Interviewer: A phenylalanine on a loop, flanked by a lysine and a nearby glutamate, marks this site on thioredoxin reductase from Vairimorpha. We have the target and a 64-residue minibinder.

Target sequence, possibly a single domain: MEDCSKNNTYDIILIGDNLSMYMASIYLQTSNYNQVVLTKSCEEDLLFEGHDKVVGVKNVKNQEDLLQRVREQTKYLKVPVKTENILSIDFDDCDNIKENKFKVVTDNSVYYSKCLVYNNSEIETEGLFSTNMNIKFNEAIEILGDGCKLSFKIRDFISRSGFESSCARQNLIKIK

Starting binder: GSLREELKRFLRFFLEAYVPKDDPEGRRLFNRFIDSDDDDVLAYAAFGLAAIGFFLDPDRPRLQ

What are we judging by?

Designer: Structures and outcomes alike are computed, with each substitution's effect inferred from a predicted interface rather than measured. The binder's second helix meets that phenylalanine, the target's Phe137, and its third lies across the target's helices. Each round modifies the incumbent, the best design so far.

Interviewer: Round one brings L29F and D57E. What happens?

Designer: The binder's Leu29 rests against the target's Val55, while its Asp57 grazes target Lys58 and Arg69. The pair is expected to hurt badly. No reliable binding arrangement emerges. Both side chains grow, so crowding is possible, but neither can be singled out.

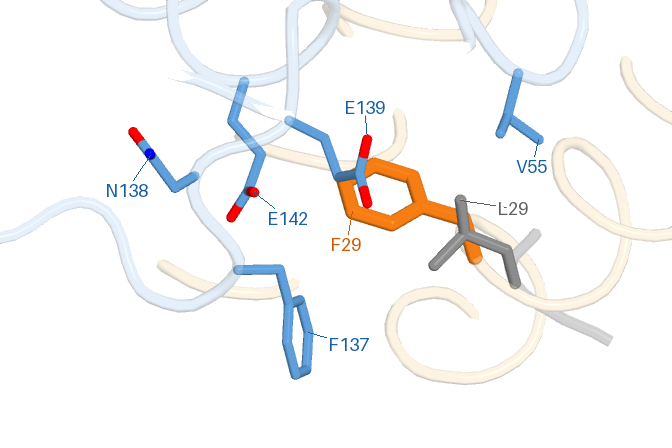
L29F, overlaid on the earlier pose near target Val55 and Glu139, with the old side chain gray, the new orange and target residues blue. Throughout, dashed lines are the polar contacts of just the one model drawn; the discussion ignores those that don't recur across predictions.

Interviewer: What about F33Y with F54R?

Designer: Binder Phe33 lies against target Phe137, Glu139, Ile141 and Glu142; binder Phe54 has no lasting contact. This round is expected to help and becomes the incumbent. Tyr33 keeps those neighbours and gains a hydrogen bond to Glu142, while Arg54 brushes target Tyr27 and Thr30. A hydroxylated ring plausibly suits this partly greasy, partly acidic patch, though either substitution could contribute.

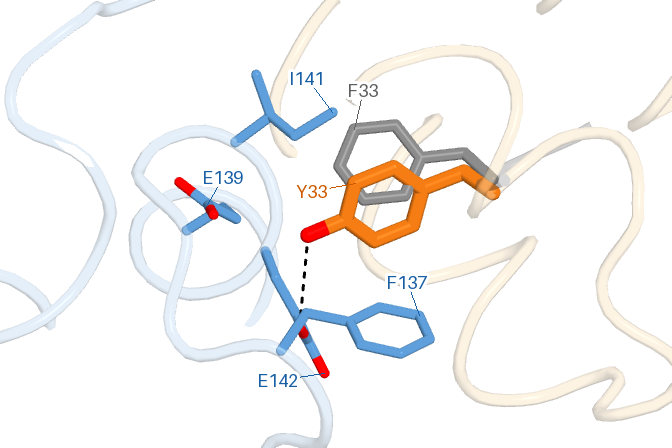
F33Y among target Phe137, Glu139, Ile141 and Glu142.

Interviewer: Round three pairs F55M with L56E.

Designer: Binder Phe55 nestles among target Met23, Ile26, Tyr27, Thr30 and Gln73. Binder Leu56 touches target Leu66, Arg69, Val70 and Leu144, and its backbone hydrogen-bonds to Arg69. These substitutions are expected to hurt severely. The complex becomes uncertain, perhaps because a charge enters a largely hydrophobic patch just as the adjacent ring disappears.

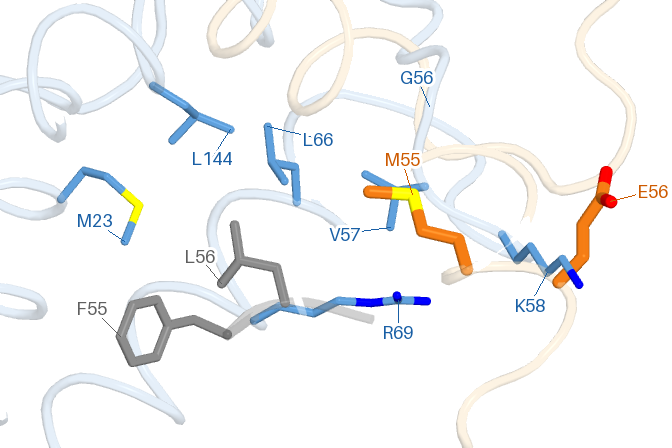
L56E and F55M, overlaid on the earlier pose near target Met23, Leu66, Arg69 and Leu144.

Interviewer: And A43E with R62I?

Designer: Binder Ala43 makes no consistent contact, and binder Arg62 leans on target Tyr76. The combination is expected to help, so both carry forward. Glu43 forms a salt bridge with target Lys149, while Ile62 finds no stable partner here. The charge pairing may explain the gain, even as binder Tyr44 loses its hold on target Asn132 and Asp146.

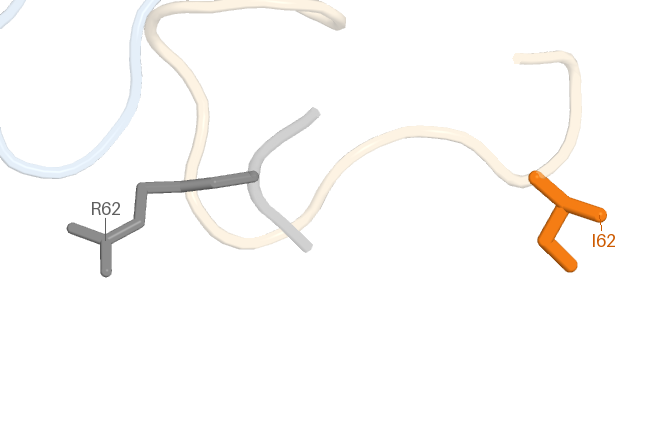
R62I, with the old binder overlaid on the new pose and no target residue near enough to draw.

Interviewer: Round five combines E43Q, A51V and F55N.

Designer: Binder Glu43 holds that salt bridge, Ala51 sits against target Met23 and Tyr27, and Phe55 occupies the neighbouring patch. Together they are expected to hurt greatly. No dependable pose remains. Losing a charge, enlarging a small residue and replacing a ring with a polar group could each be responsible.

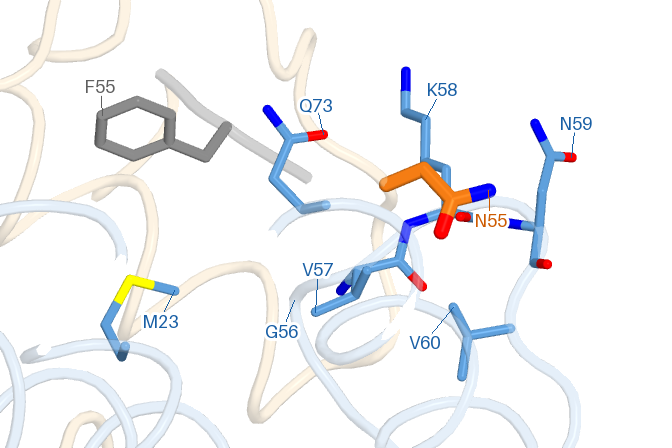
F55N, overlaid on the earlier pose near target Met23, Val57 and Gln73.

Interviewer: How do R32K, G48Q and F55M fare?

Designer: Binder Arg32 lies on target Phe137 and pairs with Glu139. Binder Gly48 skims target Ile141, Leu144 and Gly145, and Phe55 sits as before. This trio is expected to hurt sharply. The binder's placement is unresolved. Glutamine may not fit where glycine faces the target helix, but the other substitutions cloud that inference.

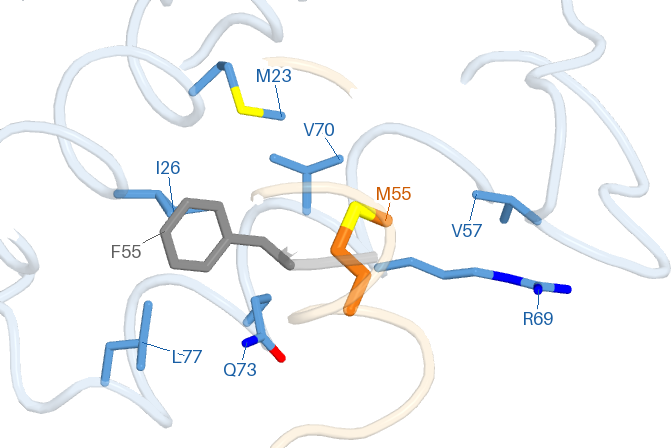
F55M near target Met23, Ile26, Val70 and Gln73.

Interviewer: Round seven tries L29I and A51L.

Designer: Binder Leu29 now touches target His51, Val55 and Glu139, while Ala51 meets Met23 and Tyr27. The prediction is that these hurt considerably. There is no trustworthy pose to inspect, though leucine may be too large for the alanine's space.

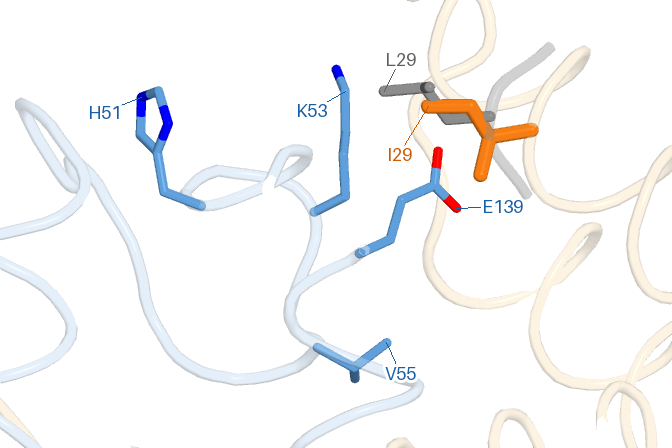
L29I beside target His51, Lys53, Val55 and Glu139.

Interviewer: What of F30L and A45V?

Designer: Binder Phe30 spans target Val55 and Ile141, and binder Ala45 also meets Ile141. They are expected to hurt, and the incumbent stays. Leu30 reaches only Val55, Val45 keeps Ile141, and binder Tyr33 loses its hydrogen bond to Glu142. Swapping bulk between these positions may disturb the local fit.

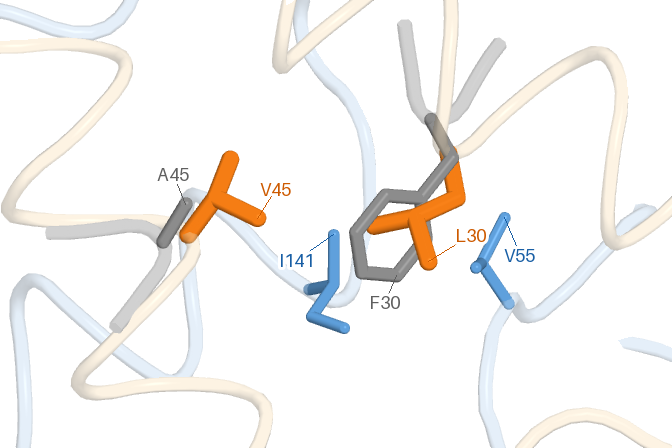
F30L and A45V with target Val55 and Ile141.

Interviewer: Round nine has S36T, F55M and P58V.

Designer: Binder Ser36 has no regular partner, Phe55 sits in its usual patch, and Pro58 lightly touches target Lys58, Asn59 and Arg69. The set is expected to hurt a great deal. No convincing complex forms. Removing proline might loosen the binder's loop, compounding the loss of the ring.

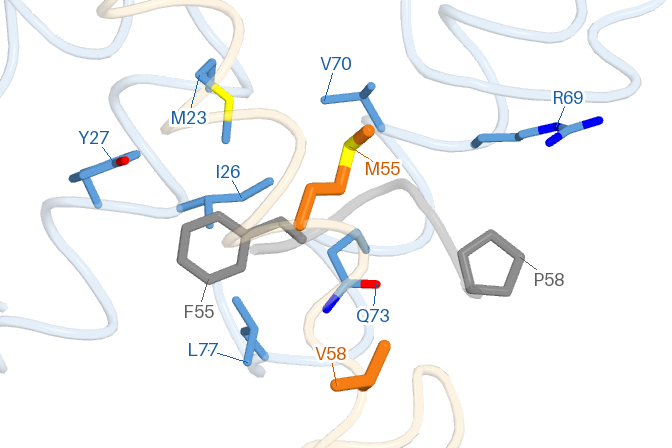
F55M and P58V near target Ile26, Tyr27, Arg69 and Gln73.

Interviewer: Then L29I, Y44L and F47L?

Designer: Binder Leu29 touches target His51, Val55 and Glu139. Binder Tyr44 meets target Asn134, Glu142 and Lys149, and binder Phe47 covers target Cys148, Lys149 and Phe152. These are expected to help, and all three enter the incumbent. Ile29 retains Val55 and Glu139, Leu44 retains Glu142 and Lys149, and Leu47 lies on target Gly145, Cys148 and Lys149. Smaller hydrophobic groups may seat the helices better, though the credit is shared. Since Ile29 is accommodated here, A51L becomes round seven's likelier culprit.

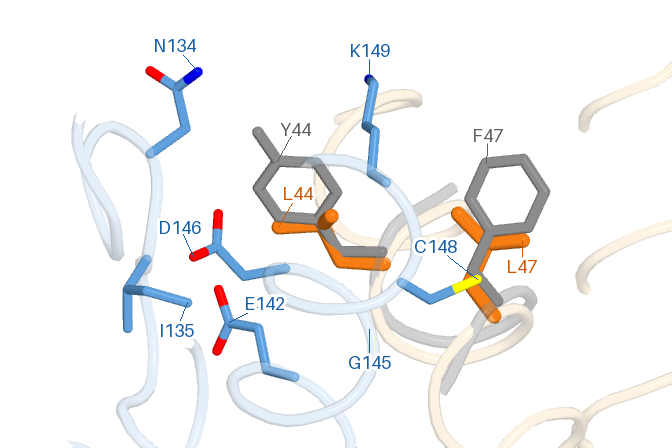
Y44L and F47L beside target Glu142, Gly145, Cys148 and Lys149.

Interviewer: Round eleven is K21E with F55M.

Designer: Binder Lys21 has no persistent contact; Phe55 touches target Ile26, Tyr27, Thr30 and Gln73. This pairing is expected to hurt. Glu21 also stays clear, while Met55 occupies much the same patch and adds a backbone hydrogen bond to Gln73. Binder Leu56 loses target Met23, and binder Asp59 loses its salt bridge to target Lys58. A flexible methionine probably fills the space less well than a rigid ring, although Glu21 could matter too.

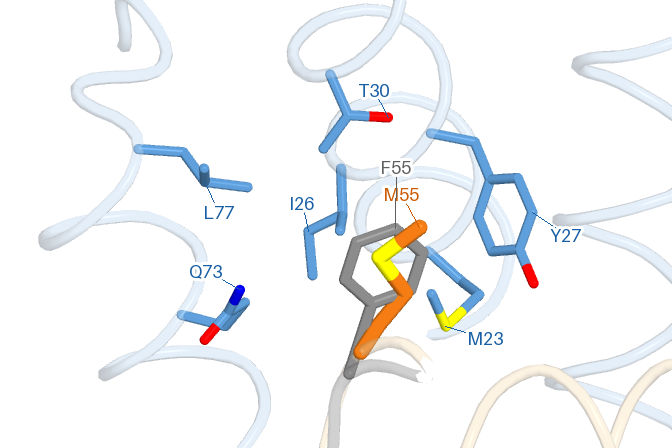
F55M among target Met23, Ile26, Tyr27, Thr30 and Gln73.

Interviewer: What do L7R and D40A do?

Designer: Binder Leu7 is off the interface, and binder Asp40 by now only grazes target Lys149. They are expected to make little difference, so the incumbent stands. Neither replacement holds a contact. Binder Glu43 presses against Lys149, which may make Asp40 dispensable.

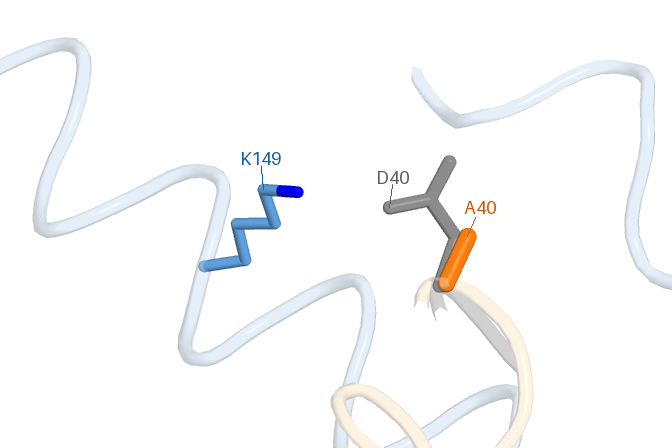
D40A near target Lys149.

Interviewer: Round thirteen applies F55M and L56E to this incumbent.

Designer: Binder Phe55 is placed as before, and Leu56 touches target Met23, Arg69, Val70 and Leu144. Again the pair is expected to hurt severely. The pose cannot be pinned down. Because Met55 retains a pose in round eleven, burying glutamate looks like the larger problem.

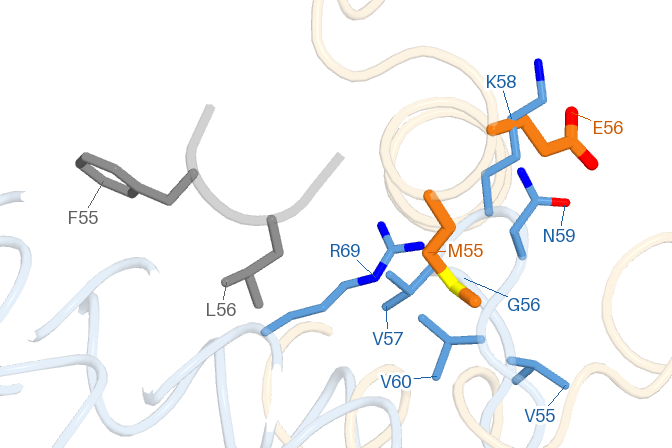
L56E and F55M, overlaid on the earlier pose near target Val57, Lys58 and Arg69.

Interviewer: And D38E with L63F?

Designer: Binder Asp38 forms a salt bridge with target Lys136, and binder Leu63 just reaches target Leu77. These are expected to hurt substantially. Glu38 keeps the bridge and Phe63 meets target Thr30, but the binder loses contacts with target Gly56 and Ile141, along with the Tyr33 hydrogen bond to Glu142. That suggests a shifted fit, though the contacts don't explain so large a drop.

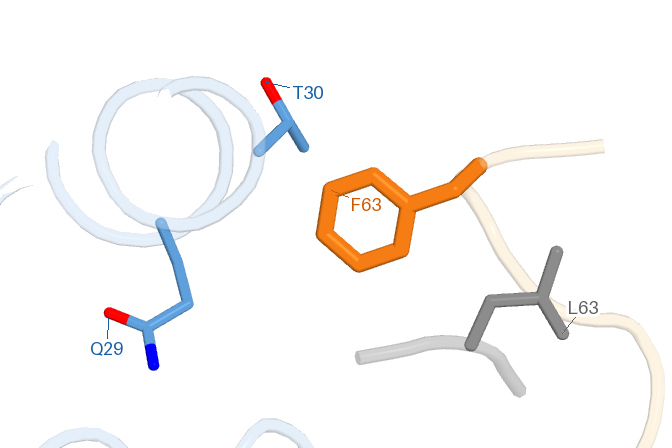
L63F near target Gln29 and Thr30, with the old binder overlaid on the new pose.

Interviewer: Round fifteen brings L47F and D57E.

Designer: Binder Leu47 lies on target Gly145, Cys148 and Lys149, while Asp57 grazes Lys58 and Arg69. The two are expected to hurt heavily. No credible arrangement appears. Earlier incumbents accommodate Phe47, and round one also contains D57E, so suspicion falls on Glu57, whose faintly connected predecessor offers no clear explanation.

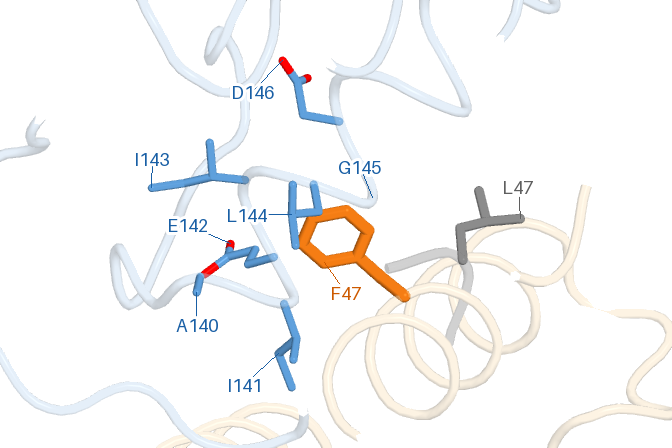
L47F, overlaid on the earlier pose near target Leu144, Gly145 and Asp146.

Interviewer: How about I29M and L47Q?

Designer: Binder Ile29 touches target Val55 and Glu139, and Leu47 sits as just described. This is expected to hurt, leaving the incumbent in place. Met29 keeps both partners, but Gln47 loses Lys149, and binder Arg32 loses its bridge to Glu139. Polar glutamine may suit this patch less than leucine, though methionine could share the blame.

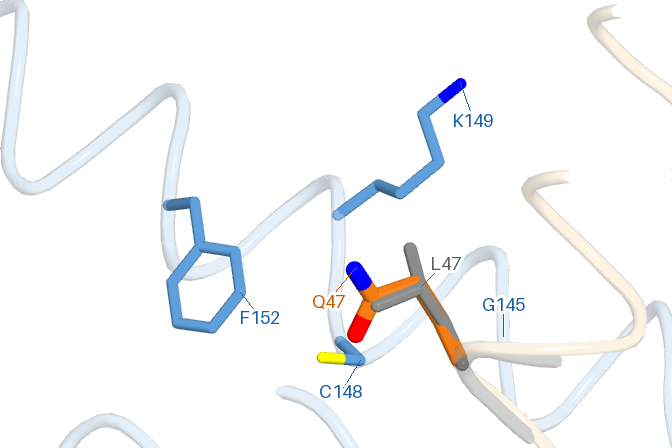
L47Q beside target Gly145, Cys148, Lys149 and Phe152.

Interviewer: Which design comes out best?

Designer: Round ten's, carrying L29I, F33Y, A43E, Y44L, F47L, F54R and R62I. Its interface is confidently modelled and predicted to be far better than the starting one.

Its sequence is: GSLREELKRFLRFFLEAYVPKDDPEGRRIFNRYIDSDDDDVLELAALGLAAIGRFLDPDRPILQ

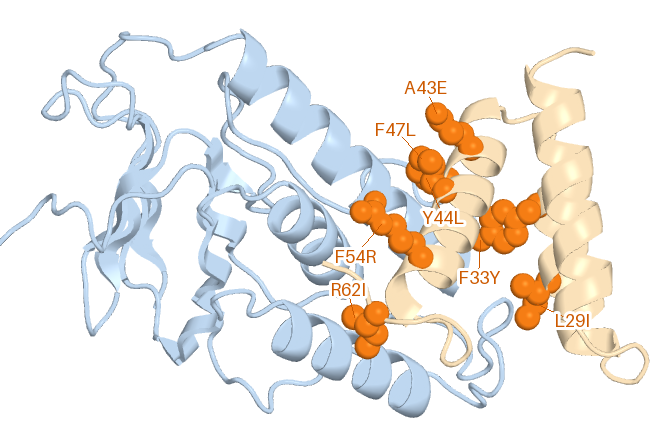
The final complex, with the target pale blue, the binder pale orange and side chains differing from the start as orange spheres.

Interviewer: So what does this target want?

Designer: The predictions favor a hydrophobic centre with charged partners around it. Keep binder Phe55 against target Ile26 and Tyr27, Leu56 against Val70 and Leu144, and Phe30 against Val55. Binder Ile52 and Leu49 add packing on target Leu144 and Ile141, though neither is varied. Small residues appear to suit binder positions 48 and 51, with isoleucine at 29, leucines at 44 and 47, and tyrosine at 33 reaching target Glu142. Around the rim, binder Glu43, Asp38, Asp23 and Asp59 pair with target Lys149, Lys136, Lys53 and Lys58 respectively, and binder Arg32 pairs with target Glu139.

The predictions disfavor charge at binder position 56, losing the ring at 55, extra bulk at 51 and probably glutamate at 57. Since every round combines substitutions, each preference remains an inference.